The target is a XisI protein from Spirosoma. The site in question is a largely hydrophobic patch formed by helices, loops and a little strand, and the binder is an antibody Fv made of a VH and a VL chain.

Target sequence: MDTKITTYSAIVTQWLDEFVTRMNGGRSSEYELIADETHHHYQVIRTGWRKDVFEYNVVFHFQIKPTGKVWLLVNNTDILVTDDLIERGIPALDIVIGFLPEFMRSYSGFAVA

Starting design: VH: EVQLVESGGGLVQPGGSLRLSCAASGFTRSIYAMSWVRQAPGKGLEWVATILNFVSRTYYLDSVKGRFTISRDSSKNTLYLQMNSLRAEDTAVYYCAPLYFGDKDYWGQGTLVTVSS VL: DIQMTQSPSSLSASVGDRVTITCKASQNIKNNVAWYQQKPGKAPKTLIYLGSNLLTGVPSRFSGSGSGTDFTLTISSLQPEDFATYFCLQFYNTTETFGQGTKVEIK

The two are predicted to dock like this:
């Protein structure tokens, strides 16, 4: 039984859904949550046209690994999302800033791995 | 090309305050952490403070903790060092530099802070 | 608190000499060591990061080695432009510590 994974999945998914709702403002579908509950990957993507350029971006990407730790793989915003996750009950030692080089992760105040 | 330009140094009396700036330009990829490093006249290098991007974390040399505050303004791409309660031993050239930026080296030319009556 | 003990504090050498500078950490810091060169009146220049990785544009006569507590900077054949002060830096914990420096002078 992996109650940690289930709990953290719910927290991450809820936060991402709230973000998508805020960014779309009730009138847009440019931001979409994509969730794989089998392998525990949770993304927000943004798609849309800007003039004659099609834009496709991964805005957020989380992975909850079998250890139960939440890996932040992509944050293409200026939002300090990890502070919000801590407030919602994910301990800092269960979060990994996955896009930092390993030697810098000890500086982050989060888990190294 | 990345450039780092320090400014805000000068002559100040003991107990005074000064704010240093480090203007960054030309970055095409993320900088994970920025540091202030100082060098007193005729002395070695001394780390002062580090700020991380992407998380709310700052770290300080013990002798400056509570007096100095490192911060950044992402909208201006500028790093700051607010220095309060200055002492004679804070007299130094202050440099900004990333903690790590891959295979390239970036240091500013430094800004001189002189704390004297 | 991690201390870095750098030795020697100064040395004299001739062009062409092999020069070795060492730093000893007060605890295991893996390979979290960088090496810097500084000429008088100039900003420091990073030579090596993470123990042994040369930065772009640094001559191959410079090399870094070691892990754990003992670290070495080697200049295989000293050149006239290598007369400078050299510093090691640890960045293993949330603090950073420079060694005291090694002044390399021409004989």
């Amino acid at each position: 039984m992996d109650t940690k994974i289930t709990t953290y999945s719910a927290i991450v998914t809820q936060w991402l859904d709230e973000f998508v709702t805020r960014m779309n403002g009730g009138r847009s579908s440019e931001y979409e949550l994509i969730a794989d509950e089998t392998h525990h990957h949770y993304q927000v993507i943004r798609t849309g046209w800007r003039k004659d350029v099609f834009e496709y971006n991964v805005v957020f990407h989380f992975q909850i690994k079998p250890t139960g730790k939440v890996w932040l793989l992509v944050n293409n915003t200026d939002i300090l999302v990890t502070d919000d996750l801590i407030e919602r009950g994910i301990p800092a030692l269960d979060i990994v800033i996955g896009f930092l080089p390993e030697f810098m992760r000890s500086y982050s105040g989060f888990a190294v791995a | 090309e990345v450039q780092l330009v320090e400014s805000g140094g000068g002559l100040v009396q003991p107990g005074g305050s000064l704010r240093l700036s480090c203007a960054a330009s030309g970055f095409t990829r993320s900088i994970y952490a920025m540091s202030w490093v100082r060098q007193a006249p005729g002395k070695g290098l001394e780390w002062v403070a580090t700020i991380l991007n992407f998380v709310s974390r700052t770290y300080y040399l013990d002798s400056v903790k509570g007096r100095f505050t490192i911060s950044r303004d992402s909208s201006k791409n500028t790093l700051y060092l607010q220095m309060n309660s200055l002492r004679a031993e804070d007299t130094a050239v202050y440099y900004c530099a990333p903690l790590y930026f891959g295979d390239k080296d970036y240091w500013g030319q430094g800004t001189l802070v002189t704390v004297s009556s | 608190d991690i201390q870095m003990t750098q030795s020697p504090s100064s040395l004299s050498a001739s062009v062409g000499d092999r020069v070795t500078i060492t730093c000893k950490a007060s605890q295991n810091i893996k390979n979290n060591v960088a090496w810097y060169q500084q000429k008088p009146g100039k900003a420091p220049k990073t030579l090596i990061y993470l123990g042994s990785n040369l930065l772009t544009g640094v001559p191959s006569r410079f090399s870094g080695s070691g892990s754990g507590t003992d670290f070495t900077l080697t200049i295989s054949s000293l050149q006239p432009e290598d007369f400078a002060t050299y510093f090691c830096l640890q960045f293993y914990n949330t603090t950073e510590t420079f060694g005291q420096g090694t002044k390399v002078e021409i004989k």

Residues are numbered sequentially along each chain, without an antibody numbering scheme. Every structure and binding outcome described here is computed, and none is measured.

At the start, VH Y32, F54 and V55 cover target I97, F99, L100, P101 and F110. VH Y100, VL L50 and VL F91 surround target F103. VH L52, Y59 and L99 lie against target Y107, while VH R57 hydrogen bonds to the backbone of target S108.

## Round 1

What happens when VH F54V is paired with VL N32Y? The pair is predicted to improve binding, and this design becomes the reference, the best so far and the basis for further mutations.

In CDR-H2, valine keeps the phenylalanine's contact with target F99 and adds L100. In CDR-L1, tyrosine rests against target F103, which asparagine only grazed. A closer fit of CDR-H2 or the added aromatic surface could explain the gain, but their effects cannot be separated here.

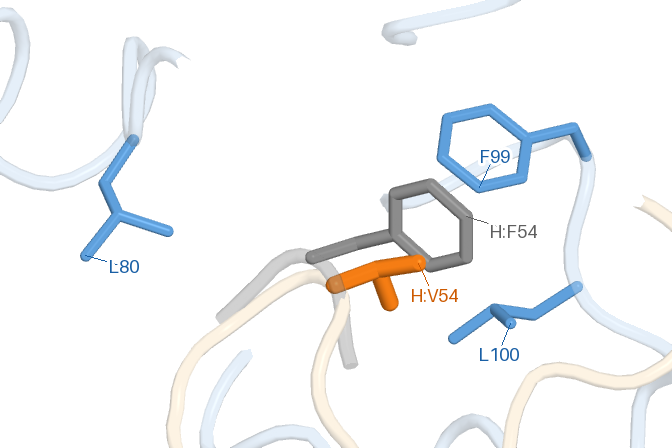
VH F54V near target L80, F99 and L100, with the old side chain gray, the new one orange and target residues blue. These views use one predicted model apiece and draw its polar contacts as dashes; the text follows the consensus of the predictions, so the two can differ.

## Round 2

How do VH L99I and Y100F fare in CDR-H3? They make a poorer predicted binder, so the reference stands.

VH L99 lies against target F103 and Y107, whereas isoleucine merely brushes M104. VH position 100 shifts from target M104 to F103, and VH L52 loses target L100. Branching nearer the backbone and dropping a hydroxyl look like modest changes, yet together they seem to loosen the packing.

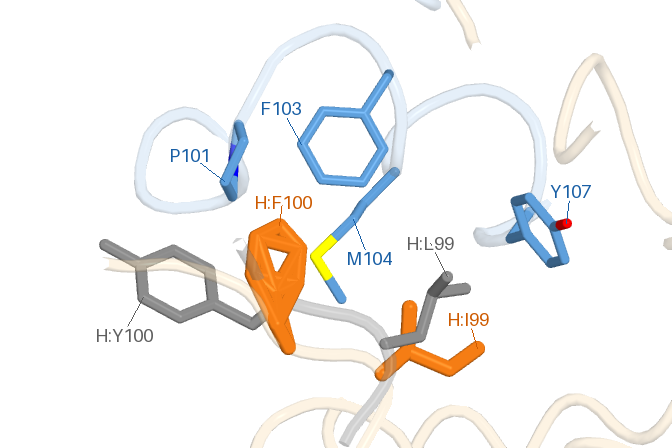
VH L99I and Y100F beside target P101, F103, M104 and Y107.

## Round 3

What follows from VL L50V with VL N93S? The modelled interaction gets weaker, and neither mutation is kept.

Valine in CDR-L2 still reaches target F103, but serine in CDR-L3 loses the backbone hydrogen bond that asparagine made with target Y107. VH L99 also parts from Y107, and VH V55 from target S108. New hydrogen bonds from VH Y32 and VL E96 apparently fail to compensate.

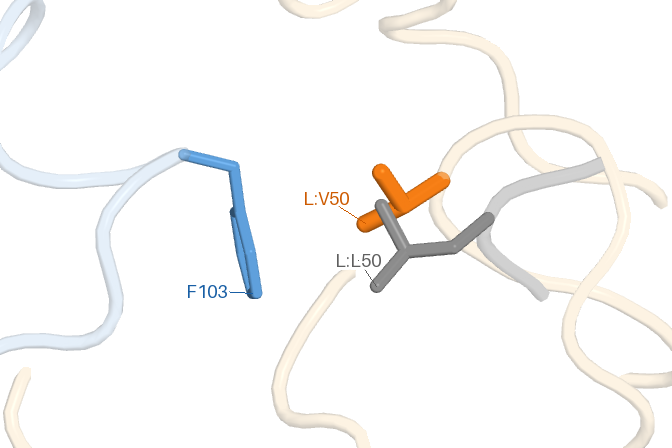
VL L50V next to target F103.

## Round 4

What comes of combining VH S56G, VH R57F and VL Y32R? The result is a large predicted loss, and the reference is unchanged.

In the reference, VH S56 grazes target L80, VH R57 rests on S108, and VL Y32 meets F103. The mutant cannot be placed reliably on the target, so its contacts are unknown. Putting a charge beside the hydrophobic F103 is one plausible cost, though any of the three mutations could contribute.

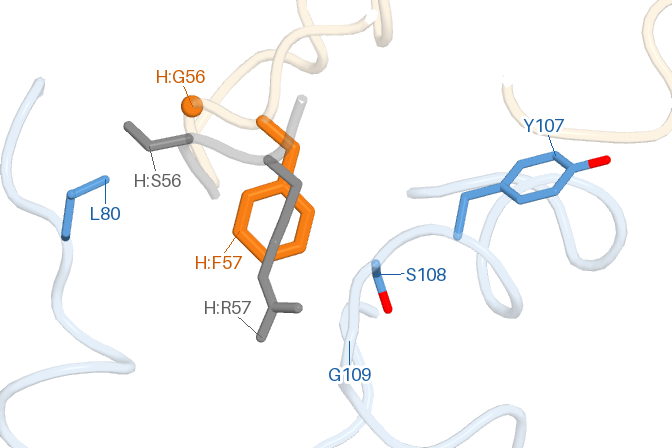
VH S56G and R57F with target L80, Y107, S108 and G109.

## Round 5

And if VL Y32R comes with VH R57I instead? This pair is predicted to impair binding severely and is discarded.

Again, no trustworthy arrangement emerges to show what replaces the contacts with target S108 and F103. Both this round and the previous one introduce VL R32, but both also put a hydrophobic residue at VH position 57, so either feature may be responsible.

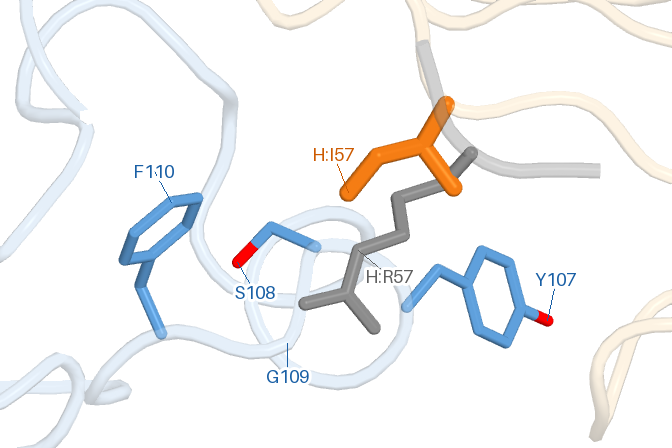
VH R57I with target Y107, S108, G109 and F110.

## Round 6

How does the complex respond to VH R57S and Y59L? These CDR-H2 mutations are predicted to destabilize it and are not carried forward.

Serine keeps arginine's contact with target S108 and hydrogen bonds to the backbone of Y107. Leucine still touches Y107 but lacks the hydroxyl for tyrosine's bond to that backbone. Further hydrogen bonds appear elsewhere, which suggests that new polar contacts need not repay the removal of two large side chains.

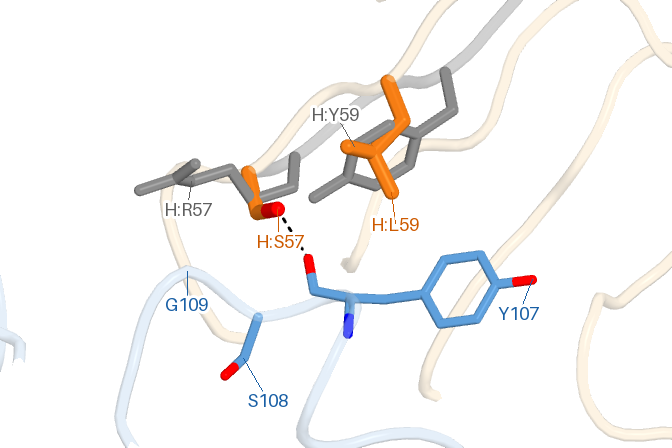
VH R57S and Y59L alongside target Y107, S108 and G109.

## Round 7

What do VH S30N, N53D and G102D, one in each VH CDR, do together? They give a better predicted binder, and all three enter the reference.

None of the original residues touches the target steadily, and afterward only VH D53 brushes target L80. VH S56 settles against L80, while VH Y32 loses target M104, VH V54 loses L100, and VL L50 loses F103. These contacts do not explain the gain; altered loop shape or added negative charge might.

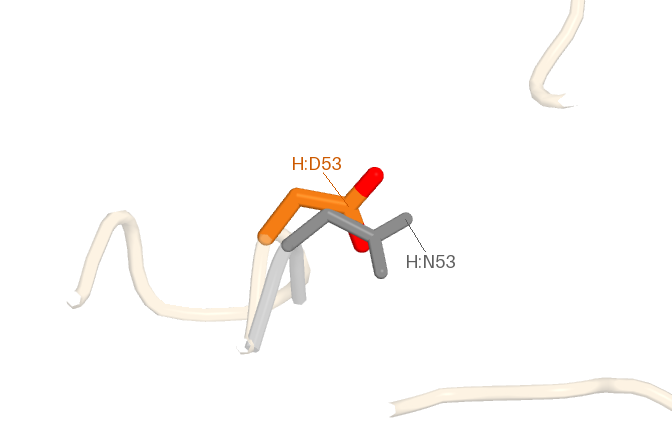
VH N53D, with no target residue near enough to be drawn.

## Round 8

What is the effect of VH A33L alone? The modelled interaction gets stronger, and the leucine joins the reference.

Alanine at this CDR-H1 position touches only target M104, while leucine spans M104 and Y107. VH Y32 regains M104 and VL L50 regains target F103, although VH L99 loses F103. The longer aliphatic side chain probably fills spare room between the target's methionine and tyrosine.

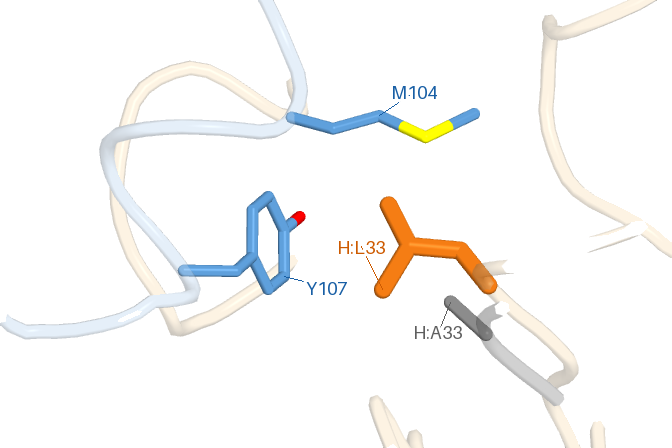
VH A33L beside target M104 and Y107.

## Round 9

Where does VH V54Y lead? It is predicted to impair binding, so valine stays.

Tyrosine retains valine's contact with target F99, adds I97 and hydrogen bonds to N75. Next door, however, VH V55 loses target I97 and F110, and VH S56 loses L80. The ring seems to gain its contacts at its neighbours' expense, a reading consistent with round 1, where valine replaces another aromatic residue.

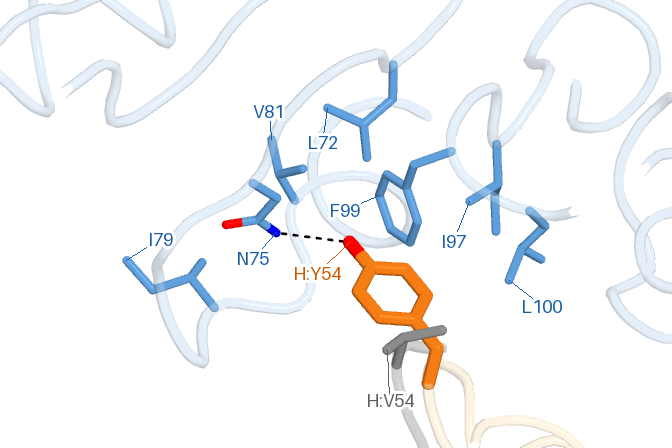
VH V54Y among target residues including N75, I97, F99 and L100.

## Round 10

How does a design with VH S56G and VL V33L compare? Predicted binding is about the same, and the reference is retained.

Glycine only skims target L80, where serine sat against it. VL position 33 makes no lasting target contact as either valine or leucine. The L80 contact may matter little, unless the two mutations offset each other.

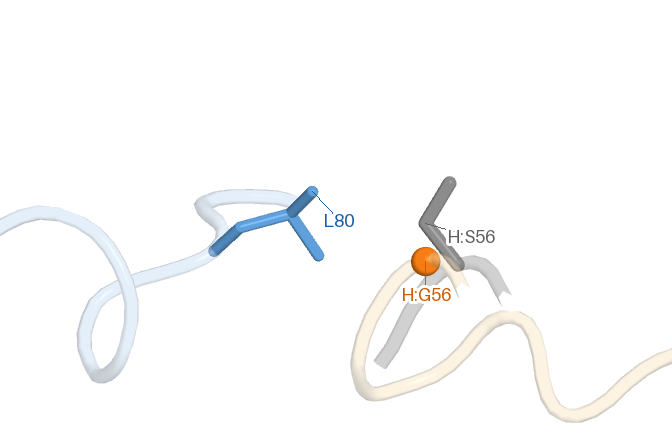
VH S56G near target L80.

## Round 11

What about VH V55F, VH F101L and VL L50W together? They are predicted to destabilize the complex greatly, and none is adopted.

VH F55 keeps valine's contacts with target I97 and F110 but gives up S108, and VH S56 leaves L80. VH position 101 just grazes target F103 before and after, while VL W50 meets it as leucine did. So few contact changes hardly explain so large a loss, though crowding by the two new aromatic side chains is possible.

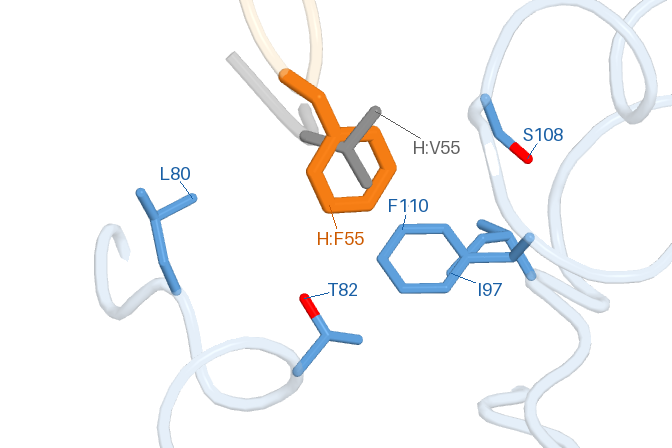
VH V55F amid target L80, T82, I97, S108 and F110.

## Round 12

What does VH Y32I do in CDR-H1? It yields a poorer predicted binder, and the tyrosine remains.

Tyrosine lies across target F99, L100 and M104, whereas isoleucine holds no steady contact. The backbone hydrogen bond between VL N93 and target Y107 also disappears. Hydrophobicity alone seems insufficient here, probably because covering this patch takes the reach and breadth of a ring.

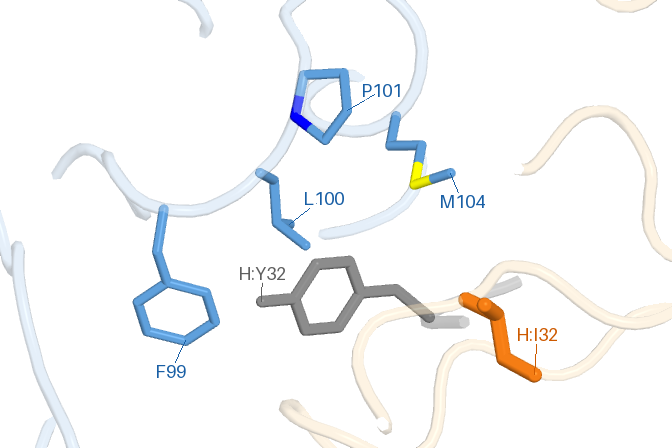
VH Y32I by target F99, L100, P101 and M104.

## Round 13

How does VH S56G behave on its own? The modelled interaction is essentially unchanged, and the reference keeps serine.

Contact with target L80 again fades to a light touch, supporting the idea that this side chain contributes little. VL N93 also loses its backbone hydrogen bond to target Y107, so losing that bond is unlikely to explain rounds 3 and 12 by itself.

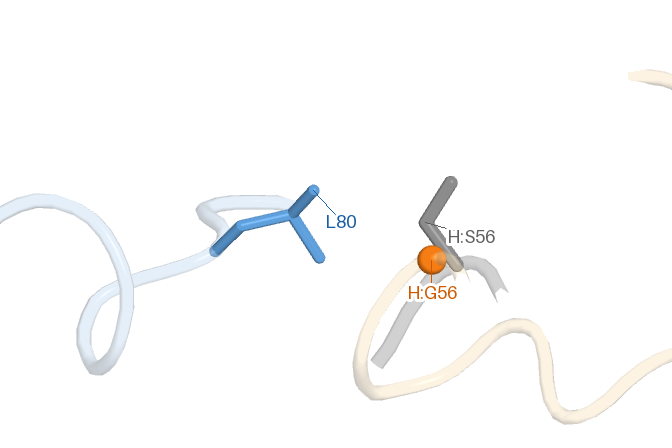
VH S56G and target L80.

## Round 14

What results from the charge reversal VH K104E? There is no clear predicted gain or loss, and it is not carried forward.

Neither lysine nor glutamate at this CDR-H3 position engages the target steadily, although VH L99 regains target F103. Extra negative charge, one possible explanation for round 7, thus does not appear to help everywhere.

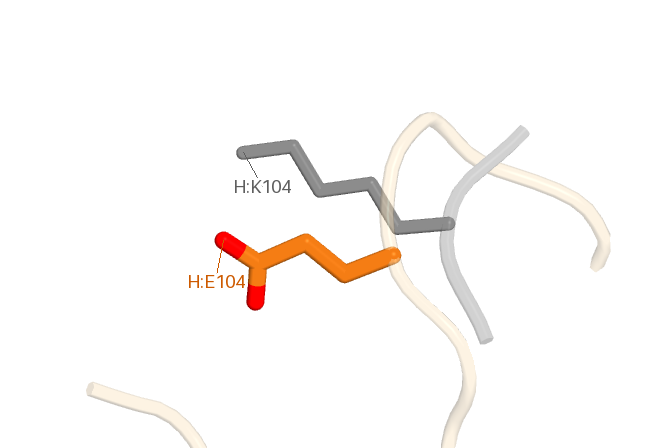
VH K104E, with no target residue close enough to show.

## Round 15

What happens with VL N93M and E96F in CDR-L3? The modelled interaction gets much weaker, and the reference holds.

Methionine keeps asparagine's backbone hydrogen bond to target Y107 and adds one to S106. Phenylalanine presses against Y107, which glutamate scarcely reached. Meanwhile, VH T50 loses Y107 and VL L50 loses target F103. The new ring may disturb how Y107 sits between the chains, but the contacts do not fully account for the size of the loss.

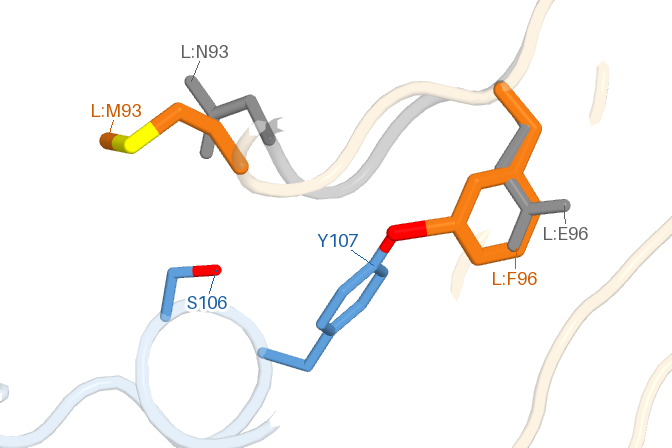
VL N93M and E96F beside target S106 and Y107.

## The resulting design

The best design is the reference from round 8, a far better predicted binder than the start, with a confidently modelled interface. It carries VH S30N, A33L, N53D, F54V and G102D, plus VL N32Y.

Final design: VH: EVQLVESGGGLVQPGGSLRLSCAASGFTRNIYLMSWVRQAPGKGLEWVATILDVVSRTYYLDSVKGRFTISRDSSKNTLYLQMNSLRAEDTAVYYCAPLYFDDKDYWGQGTLVTVSS VL: DIQMTQSPSSLSASVGDRVTITCKASQNIKNYVAWYQQKPGKAPKTLIYLGSNLLTGVPSRFSGSGSGTDFTLTISSLQPEDFATYFCLQFYNTTETFGQGTKVEIK

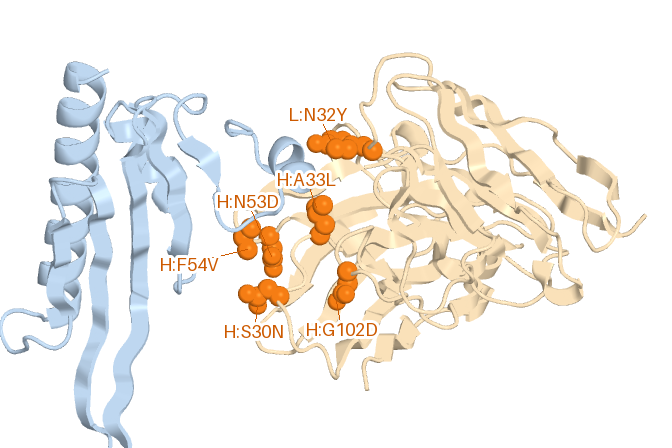
The whole final complex, with the target pale blue, the binder pale orange and side chains that differ from the start as orange spheres.

What, then, does this target want? The predictions favor hydrophobic side chains sized to their places. An aromatic residue at VH 32 covers target F99, L100 and M104, and leucine at VH 33 bridges M104 and Y107. Compact valines at VH 54 and 55 suit the surface around target I97, F99 and F110. Single mutations support the choices at VH 32, 33 and 54, while the evidence for VH 55 comes from a combination.

The favored design also surrounds target F103 with VL Y32, L50 and F91, and target Y107 with VH L33, T50, L52 and Y59. VH Y59 hydrogen bonds to the Y107 backbone, and VL Y92 and N93 make backbone hydrogen bonds with target S106 and Y107. VH 56 and 104 appear tolerant of the changes tried.

The predictions argue against a bulky ring at VH 54 and against losing the ring at VH 32. Less certainly, since the mutations come in groups, they disfavor arginine at VL 32, hydrophobic replacements for VH R57, and added bulk at VH 55, VL 50 or VL 96. A larger side chain looks most promising where it fills open space without dislodging its neighbours.